Designing a minibinder for UPF0125 protein YPO1103

The target is the bacterial UPF0125 protein YPO1103/y3077/YP_1053.

Target sequence: MPDIRVEVVYALSERQYLRTVSLVVGSTVEDAIKASGLLELRPDIDLEKNKVGIYSRPVKLGDKLNDGDRVEIYRPLIADPKELRRQRAEQAKK

Starting binder: SQEEADAERLEVLRQRAVQYQDVIRGLRPEARRSAEARRRLRRYQRDYRAGLRRLRELLRRRAAQ

Predicted complex (target, then binder):
Amino acid sequence: MPDIRVEVVYALSERQYLRTVSLVVGSTVEDAIKASGLLELRPDIDLEKNKVGIYSRPVKLGDKLNDGDRVEIYRPLIADPKELRRQRAEQAKK
Amino acid sequence: SQEEADAERLEVLRQRAVQYQDVIRGLRPEARRSAEARRRLRRYQRDYRAGLRRLRELLRRRAAQ
């Protein structure tokens, strides 16, 4: 069975996790996240609450992956005081 | 609905932009030390810029509605 290689990314202001995993063709977004080891490393990740995307678009945990995809786990911006301050400075919430 | 899908996409694009800034910041020192790290930094910068373009496009469409 051919393998695909995908990247899984989770970034906090103080620490960034960039993990590459090999999966069989037909693997899902959830498979990549589990294979990355990030769920064990970061108990703050909760796939019921954290949004997940690929190439700037939201995806579902059951969506299939392509070779070279980057699975992005997004953090709640308000939970990080530095990110909250930067977010307020940068954006119009309109 | 279309409005709900656009709102979720906007939130994702905003969250992604912040996270990419963090990734790029972490990669910059490594890029001075390694060609591989420099290539990685350039890929994230490219993808960051693409995400900003999509964010701006979405904001323009929503402002026009």
């Amino acid at each position: 069975m051919p393998d695909i290689r995908v990247e899984v990314v989770y970034a906090l202001s103080e620490r960034q996790y960039l993990r590459t995993v090999s999966l069989v063709v037909g693997s899902t977004v959830e498979d990549a996240i589990k294979a990355s080891g990030l769920l064990e490393l970061r108990p703050d990740i909760d796939l019921e609450k954290n949004k997940v995307g690929i190439y700037s678009r939201p995806v579902k945990l059951g969506d299939k992956l392509n070779d070279g995809d980057r699975v992005e786990i997004y953090r709640p911006l308000i939970a990080d005081p530095k990110e909250l301050r930067r977010q307020r400075a940068e954006q119009a919430k309109k | 609905s279309q409005e709900e899908a656009d709102a979720e996409r906007l939130e994702v694009l905003r969250q992604r932009a912040v996270q990419y800034q963090d990734v790029i910041r972490g990669l910059r020192p490594e890029a001075r030390r390694s060609a591989e790290a420099r290539r990685r930094l350039r890929r994230y910068q490219r993808d960051y810029r693409a995400g900003l373009r999509r964010l701006r496009e979405l904001l323009r469409r929503r402002a026009a509605q």

All structures and effects on binding here come from comparing computer predictions, not from measurement.

1. Problem: Does R25Y with D47Y gain affinity? The binder's R25, on helix 1, hydrogen-bonds to the backbone of target S13, and its D47, on helix 2, forms a salt bridge with target R70. Solution: No, predicted affinity falls sharply, and no reliable pose emerges. Tyrosine cannot replace aspartate's charge, which may matter, but the two effects cannot be separated.

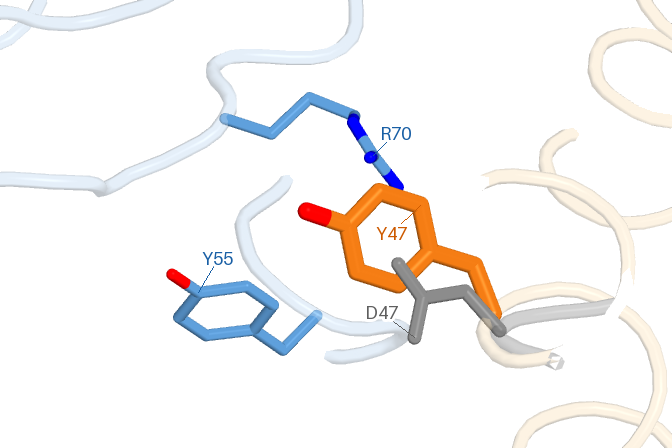
D47Y overlaid on the earlier pose near target Y55 and R70, with the old side chain gray, the new one orange and target residues blue. These views use one predicted model apiece and draw its polar contacts as dashes; the text follows the consensus of the predictions, so the two can differ.

2. Problem: What should we expect from R9L, Q15H, L27P and Y44F? Binder R9 has no steady contact, Q15 rests on target Y74 and L77, and L27 on target L18. Y44, on helix 2, hydrogen-bonds to target E7 and touches V9 and R70. Solution: Binding is likely impaired. H15 adds target K51, but P27 merely grazes target Q16, and F44, lacking a hydroxyl, loses E7. That lost bond or the proline's backbone constraint could be responsible.

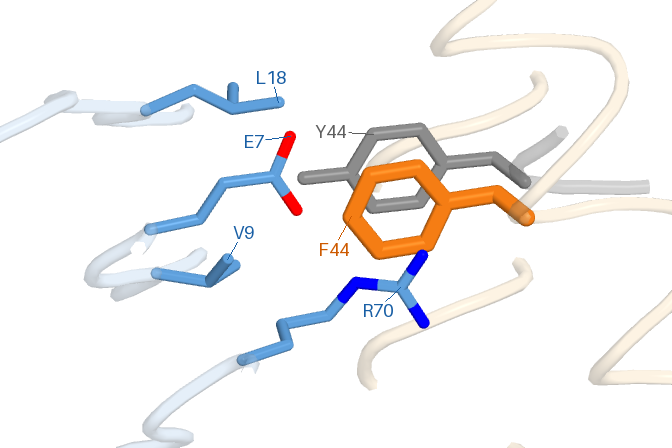
Y44F with target E7, V9, L18 and R70.

3. Problem: How do R9Q and D22Y change affinity? Binder R9 has no regular partner, while D22, on helix 1, touches target L12 and Q16 and pairs with R75. Solution: They probably leave it unchanged, so the incumbent stays. Y22 spreads across target A11, L12, S13 and Q16, perhaps making up in packing for the lost salt bridge.

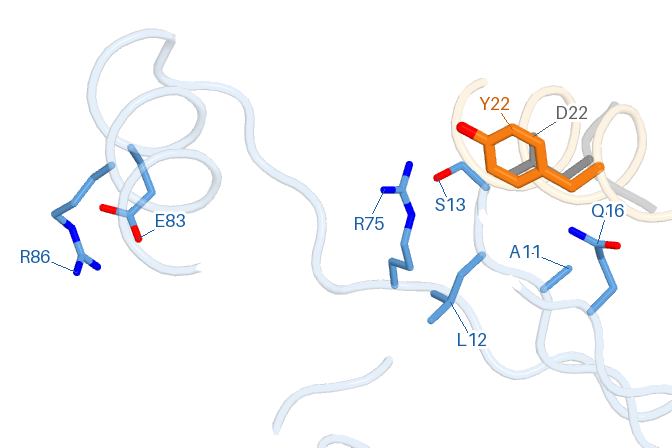
D22Y with target A11, L12, S13, Q16 and R75.

4. Problem: What's the verdict on Y20M with D47E? Binder Y20, on helix 1, hydrogen-bonds to the target's strand residues R70 and E72, and D47 pairs with R70. Solution: Unfavorable, with weaker predicted binding. E47 keeps the salt bridge and touches target Y55, but M20 hardly reaches either partner. The missing tyrosine hydroxyl is a plausible cause.

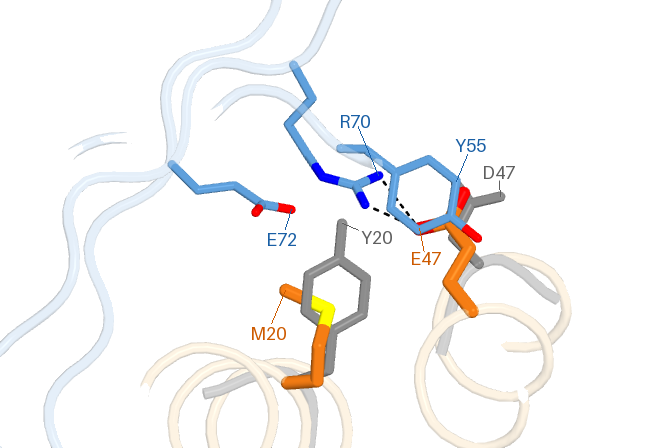
D47E and Y20M with target Y55, R70 and E72.

5. Problem: Is D22T with Y44Q a gain in affinity? Binder D22 pairs with target R75, and Y44 lies against target E7, V9 and R70. Solution: No, the prediction is much weaker, with no dependable pose. Giving up a charge and an aromatic ring together may leave too little holding the two helices to the target.

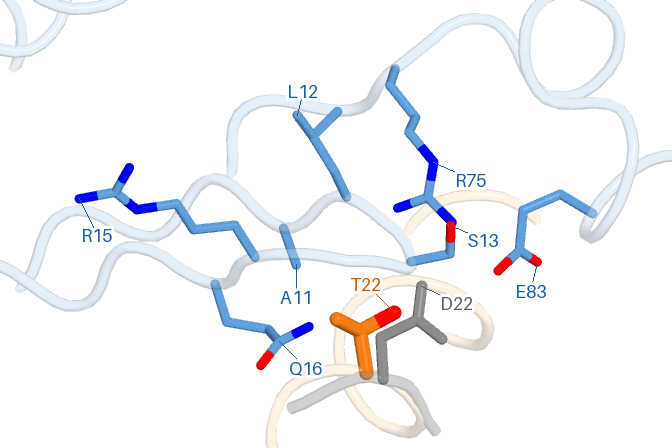
D22T overlaid on the earlier pose near target L12, S13, Q16 and R75.

6. Problem: How should R9W with G26R compare with the incumbent? Binder R9 makes no lasting contact, and G26 only brushes target Q16. Solution: Binding is likely poorer. W9 reaches target K51, S56, R57, P58 and Y74, and R26 bonds to the target's S13 backbone. But the pose shifts, and binder Q15 and R16 lose their packing on target Y74 and S56, respectively. The added bulk seems to displace useful contacts.

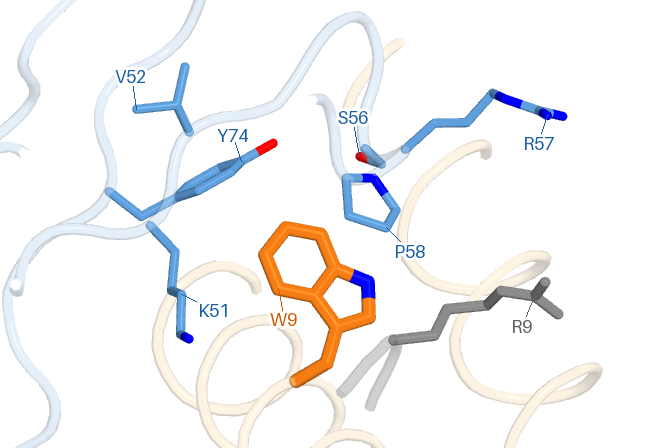
R9W with target K51, S56, R57, P58 and Y74.

7. Problem: What do R14Q, R16K, Y20H and D47E do to affinity? Binder R14 has no steady partner. R16 hydrogen-bonds to target S56, touches Y74 and pairs with E72, close to the like-charged R70. Binder Y20 and D47 both engage target R70. Solution: They probably lower it, and the pose becomes uncertain. Even similar side chains may misalign this polar network, though no single substitution can be blamed.

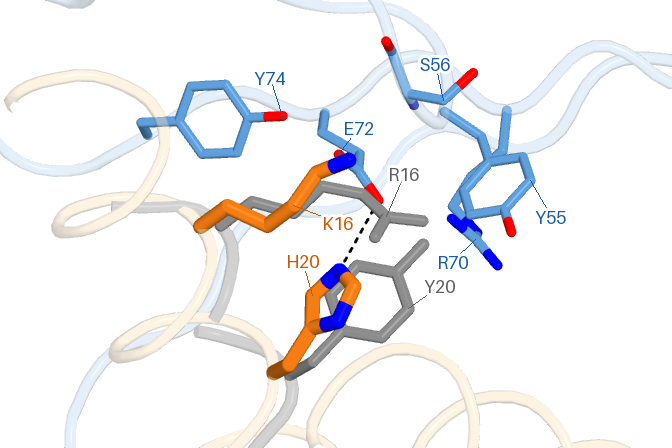
R16K and Y20H with target S56, R70, E72 and Y74.

8. Problem: What's the call on R9Q, Y20W, Q21D and D22M? Binder R9 and Q21 lack steady contacts, Y20 bonds to target R70 and E72, and D22 pairs with target R75. Solution: Strongly unfavorable for predicted binding, with no trustworthy pose. Tryptophan is larger than tyrosine and has no hydroxyl, so it may fit this charged pair poorly, but that is only one possible cause.

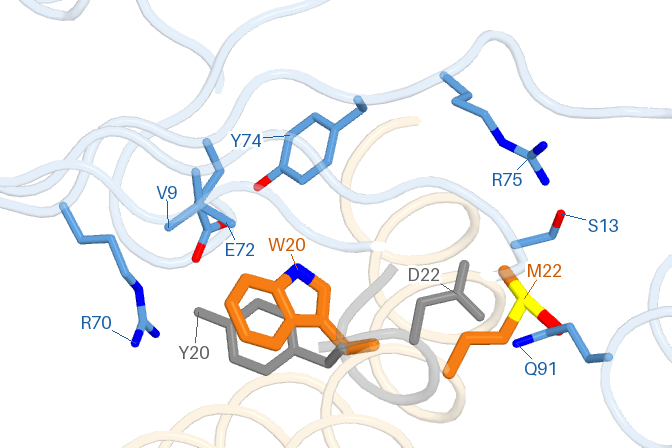
D22M and Y20W with target S13, R70, E72 and R75.

9. Problem: Does Q15N with L27W gain affinity? On the binder's helix 1, Q15 packs against target Y74 and L77, and L27 against target L18. Solution: No, modelled affinity drops. Both replacements keep their partners, yet binder Y44 loses target E7 and binder D22 loses target Q16. The local contacts do not explain the drop, which may reflect a subtle repositioning.

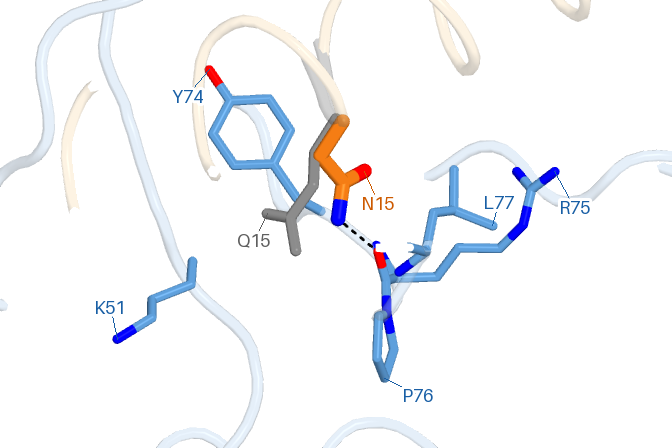
Q15N with target K51, Y74 and L77.

10. Problem: What is expected of V12W, R16M, D22M and D47Y? Binder V12 sits against target P58 and Y74, while R16, D22 and D47 form salt bridges with target E72, R75 and R70, respectively. Solution: Binding is likely much impaired, and no clear pose is found. Tryptophan may crowd the valine's site just as those charge pairs disappear.

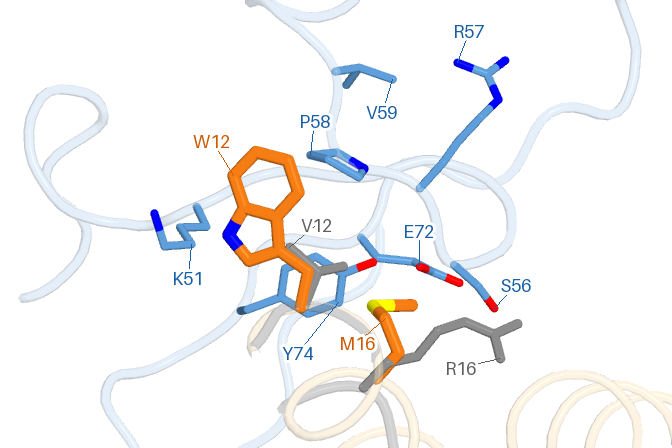
V12W and R16M overlaid on the earlier pose near target S56, P58, E72 and Y74.

11. Problem: How do V18P and D47E change affinity? Binder V18, midway along helix 1, touches target L77, and D47 pairs with target R70. Solution: They probably lower it greatly, leaving no convincing pose. Proline breaks a helix's backbone hydrogen bonding, making it the natural suspect, although every candidate carrying D47E has also fared poorly.

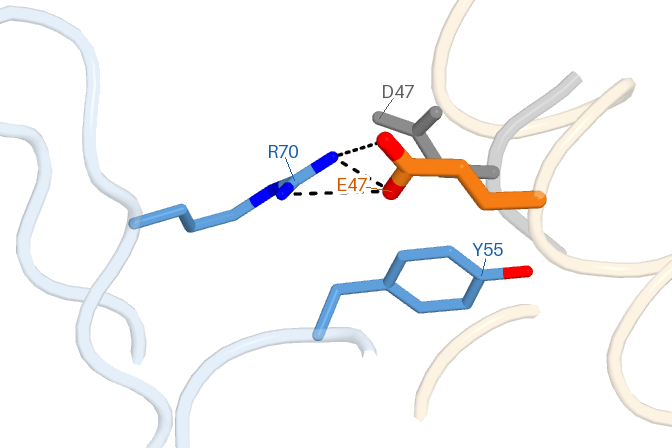
D47E with target Y55 and R70.

12. Problem: What's the verdict on Q21D, R25L, R40I and Y44E? Binder Q21 has no steady contact, R25 bonds to the target's S13 backbone, and R40 and Y44 both engage target E7. Solution: Very unfavorable for predicted binding, with the pose unresolved. Removing a positive partner of target E7 and placing a negative charge nearby could turn attraction into repulsion.

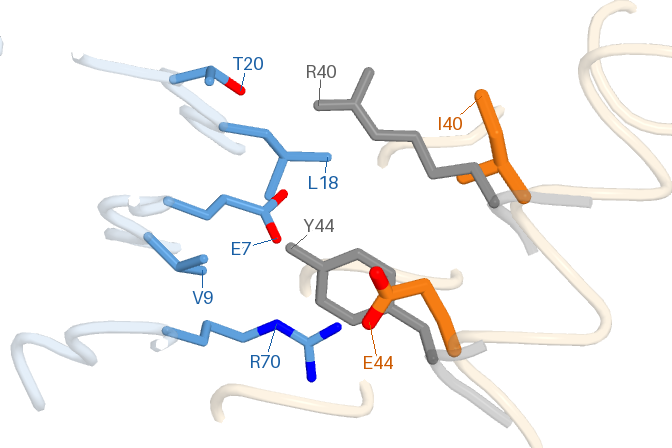
Y44E and R40I overlaid on the earlier pose near target E7, V9 and R70.

13. Problem: Is R16S with D22Y a gain in affinity? Binder R16 bonds to target S56 and E72 but lies near the positive R70, and D22 pairs with target R75. Solution: Yes, predicted affinity improves greatly, and this becomes the incumbent. S16 keeps the bond to target S56 and the packing on Y74, while Y22 covers target A11, L12 and S13. Binder R9, V12 and D47 gain target P58, R57 and Y55, respectively. Since D22Y was neutral alongside R9Q, the small, uncharged serine may be what lets the helix settle, though neither substitution is tested alone.

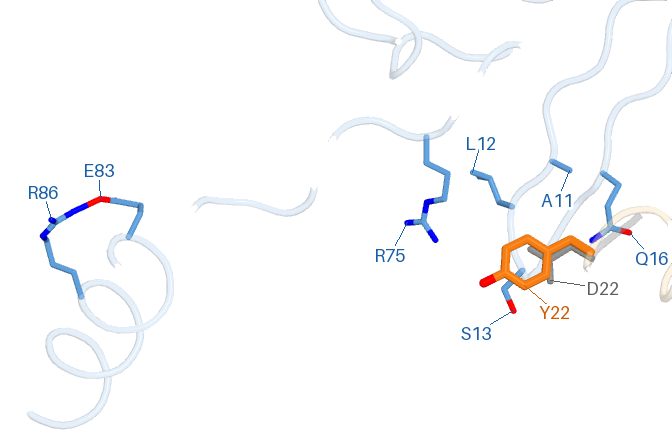
D22Y with target A11, L12, S13, Q16 and R75.

14. Problem: How should Q15N, Q19R, V23I and R54Q fare against the new incumbent? Binder Q15 touches target Y74, Q19 meets target V9, A11 and Y74, and V23 rests on target L18. R54, on helix 2, bonds to the target's Y55 backbone. Solution: Binding is likely far weaker. R19 pairs with target E72 and I23 adds A11, but N15 and Q54 lose contact, and binder E8 and R9 leave target P58. The new salt bridge apparently cannot offset these losses.

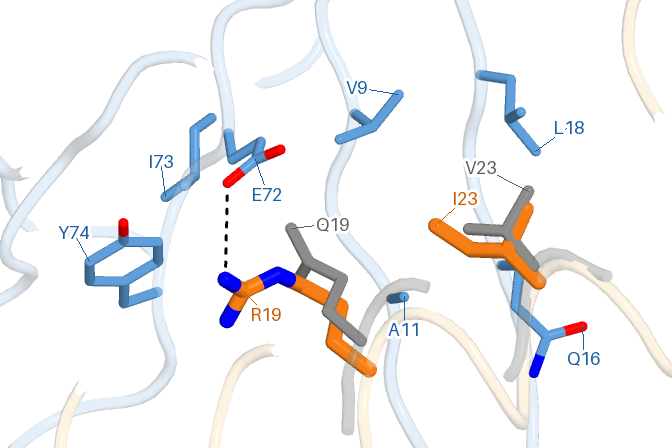
Q19R and V23I with target V9, A11, L18, E72 and Y74.

15. Problem: What do E8K and Y20L do to affinity? Binder E8 packs against target P58, and Y20 bonds to target R70 and E72. Solution: They probably reduce it sharply. K8 loses contact, perhaps repelled by target K51, and L20 scarcely reaches the charged pair. Binder S16 gains a bond to target E72, but Y44 loses its bond to target R70. Again, the hydroxyl at position 20 looks hard to replace.

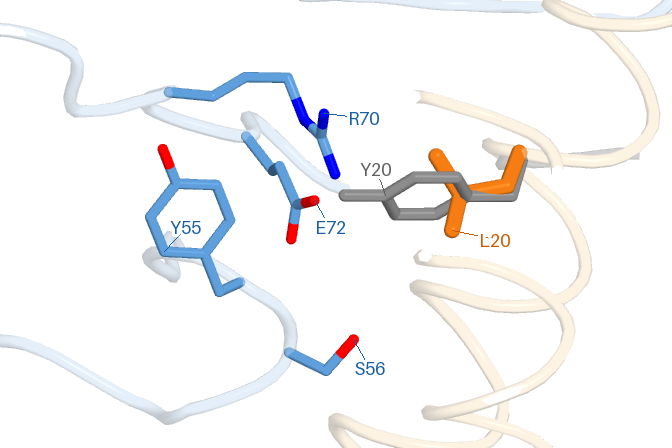
Y20L with target Y55, S56, R70 and E72.

16. Problem: What's the call on E8L, Q15M, Q19L and L59E? Binder E8 touches target P58 and Q15 touches target Y74. Q19 packs on target V9, A11 and Y74 and bonds to the A11 backbone, while L59 has no steady contact. Solution: Favorable, as predicted binding improves, and all four carry forward. L8 packs against target K51 and P58, M15 against K51, Y74 and L77, and L19 against V9, E72 and Y74. E59 stays clear. Nonpolar side chains plausibly suit these rings and carbon chains, though the credit belongs to the group.

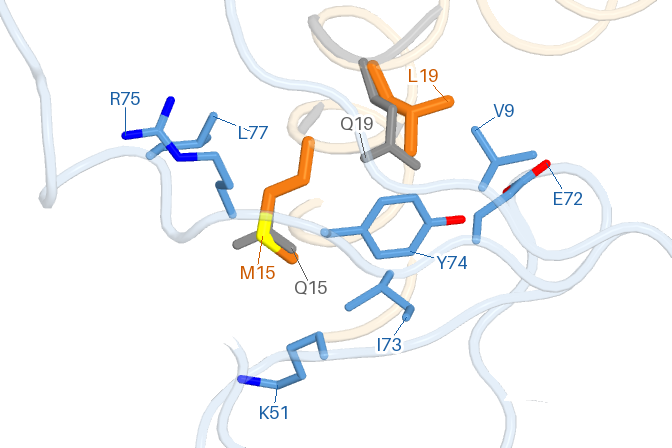
Q19L and Q15M near target V9, K51, E72, Y74 and L77, with the old binder overlaid on the new pose.

17. Problem: Does E11Q with R25Y gain affinity? Binder E11 forms a salt bridge with target K51, and R25 hydrogen-bonds to target S13. Solution: No, predicted affinity is about the same, and the incumbent stays. Q11 barely reaches its partner and Y25 has no steady contact, suggesting these polar links contribute little here.

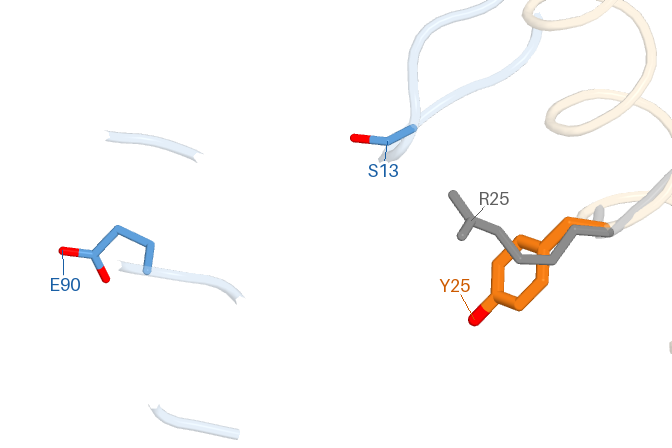
R25Y with target S13 and E90.

The best design is candidate 16, carrying E8L, Q15M, R16S, Q19L, D22Y and L59E. It has a confidently modelled interface and is predicted to bind far better than the start.

Final binder: SQEEADALRLEVLRMSAVLYQYVIRGLRPEARRSAEARRRLRRYQRDYRAGLRRLRELERRRAAQ

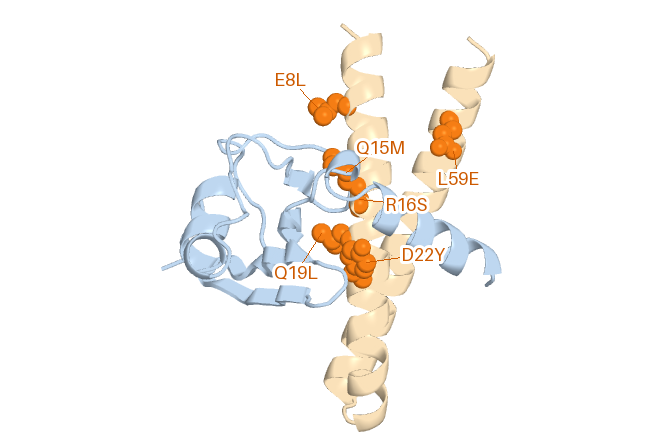
The final complex, with the target pale blue, the binder pale orange and side chains that differ from the start as orange spheres.

What does this target want? The predictions favor nonpolar side chains at binder positions 8, 12, 15 and 19, covering the surface around target P58, Y74, L77 and V9, with V23 and L27 against target L18. They favor a small hydrogen-bonding residue at 16 beside target S56, together with tyrosine at 22 over the target's A11 to S13 stretch.

They also favor keeping binder Y20, Y44 and D47 around target R70, E72 and E7. Every candidate that changes one of these does worse, though always alongside other substitutions. Binder R54 looks worth retaining, while E11 and R25 appear more flexible. The predictions argue against proline in the binding helix, tryptophan at 9 or 12, asparagine at 15, and stripping away the partners of target E7.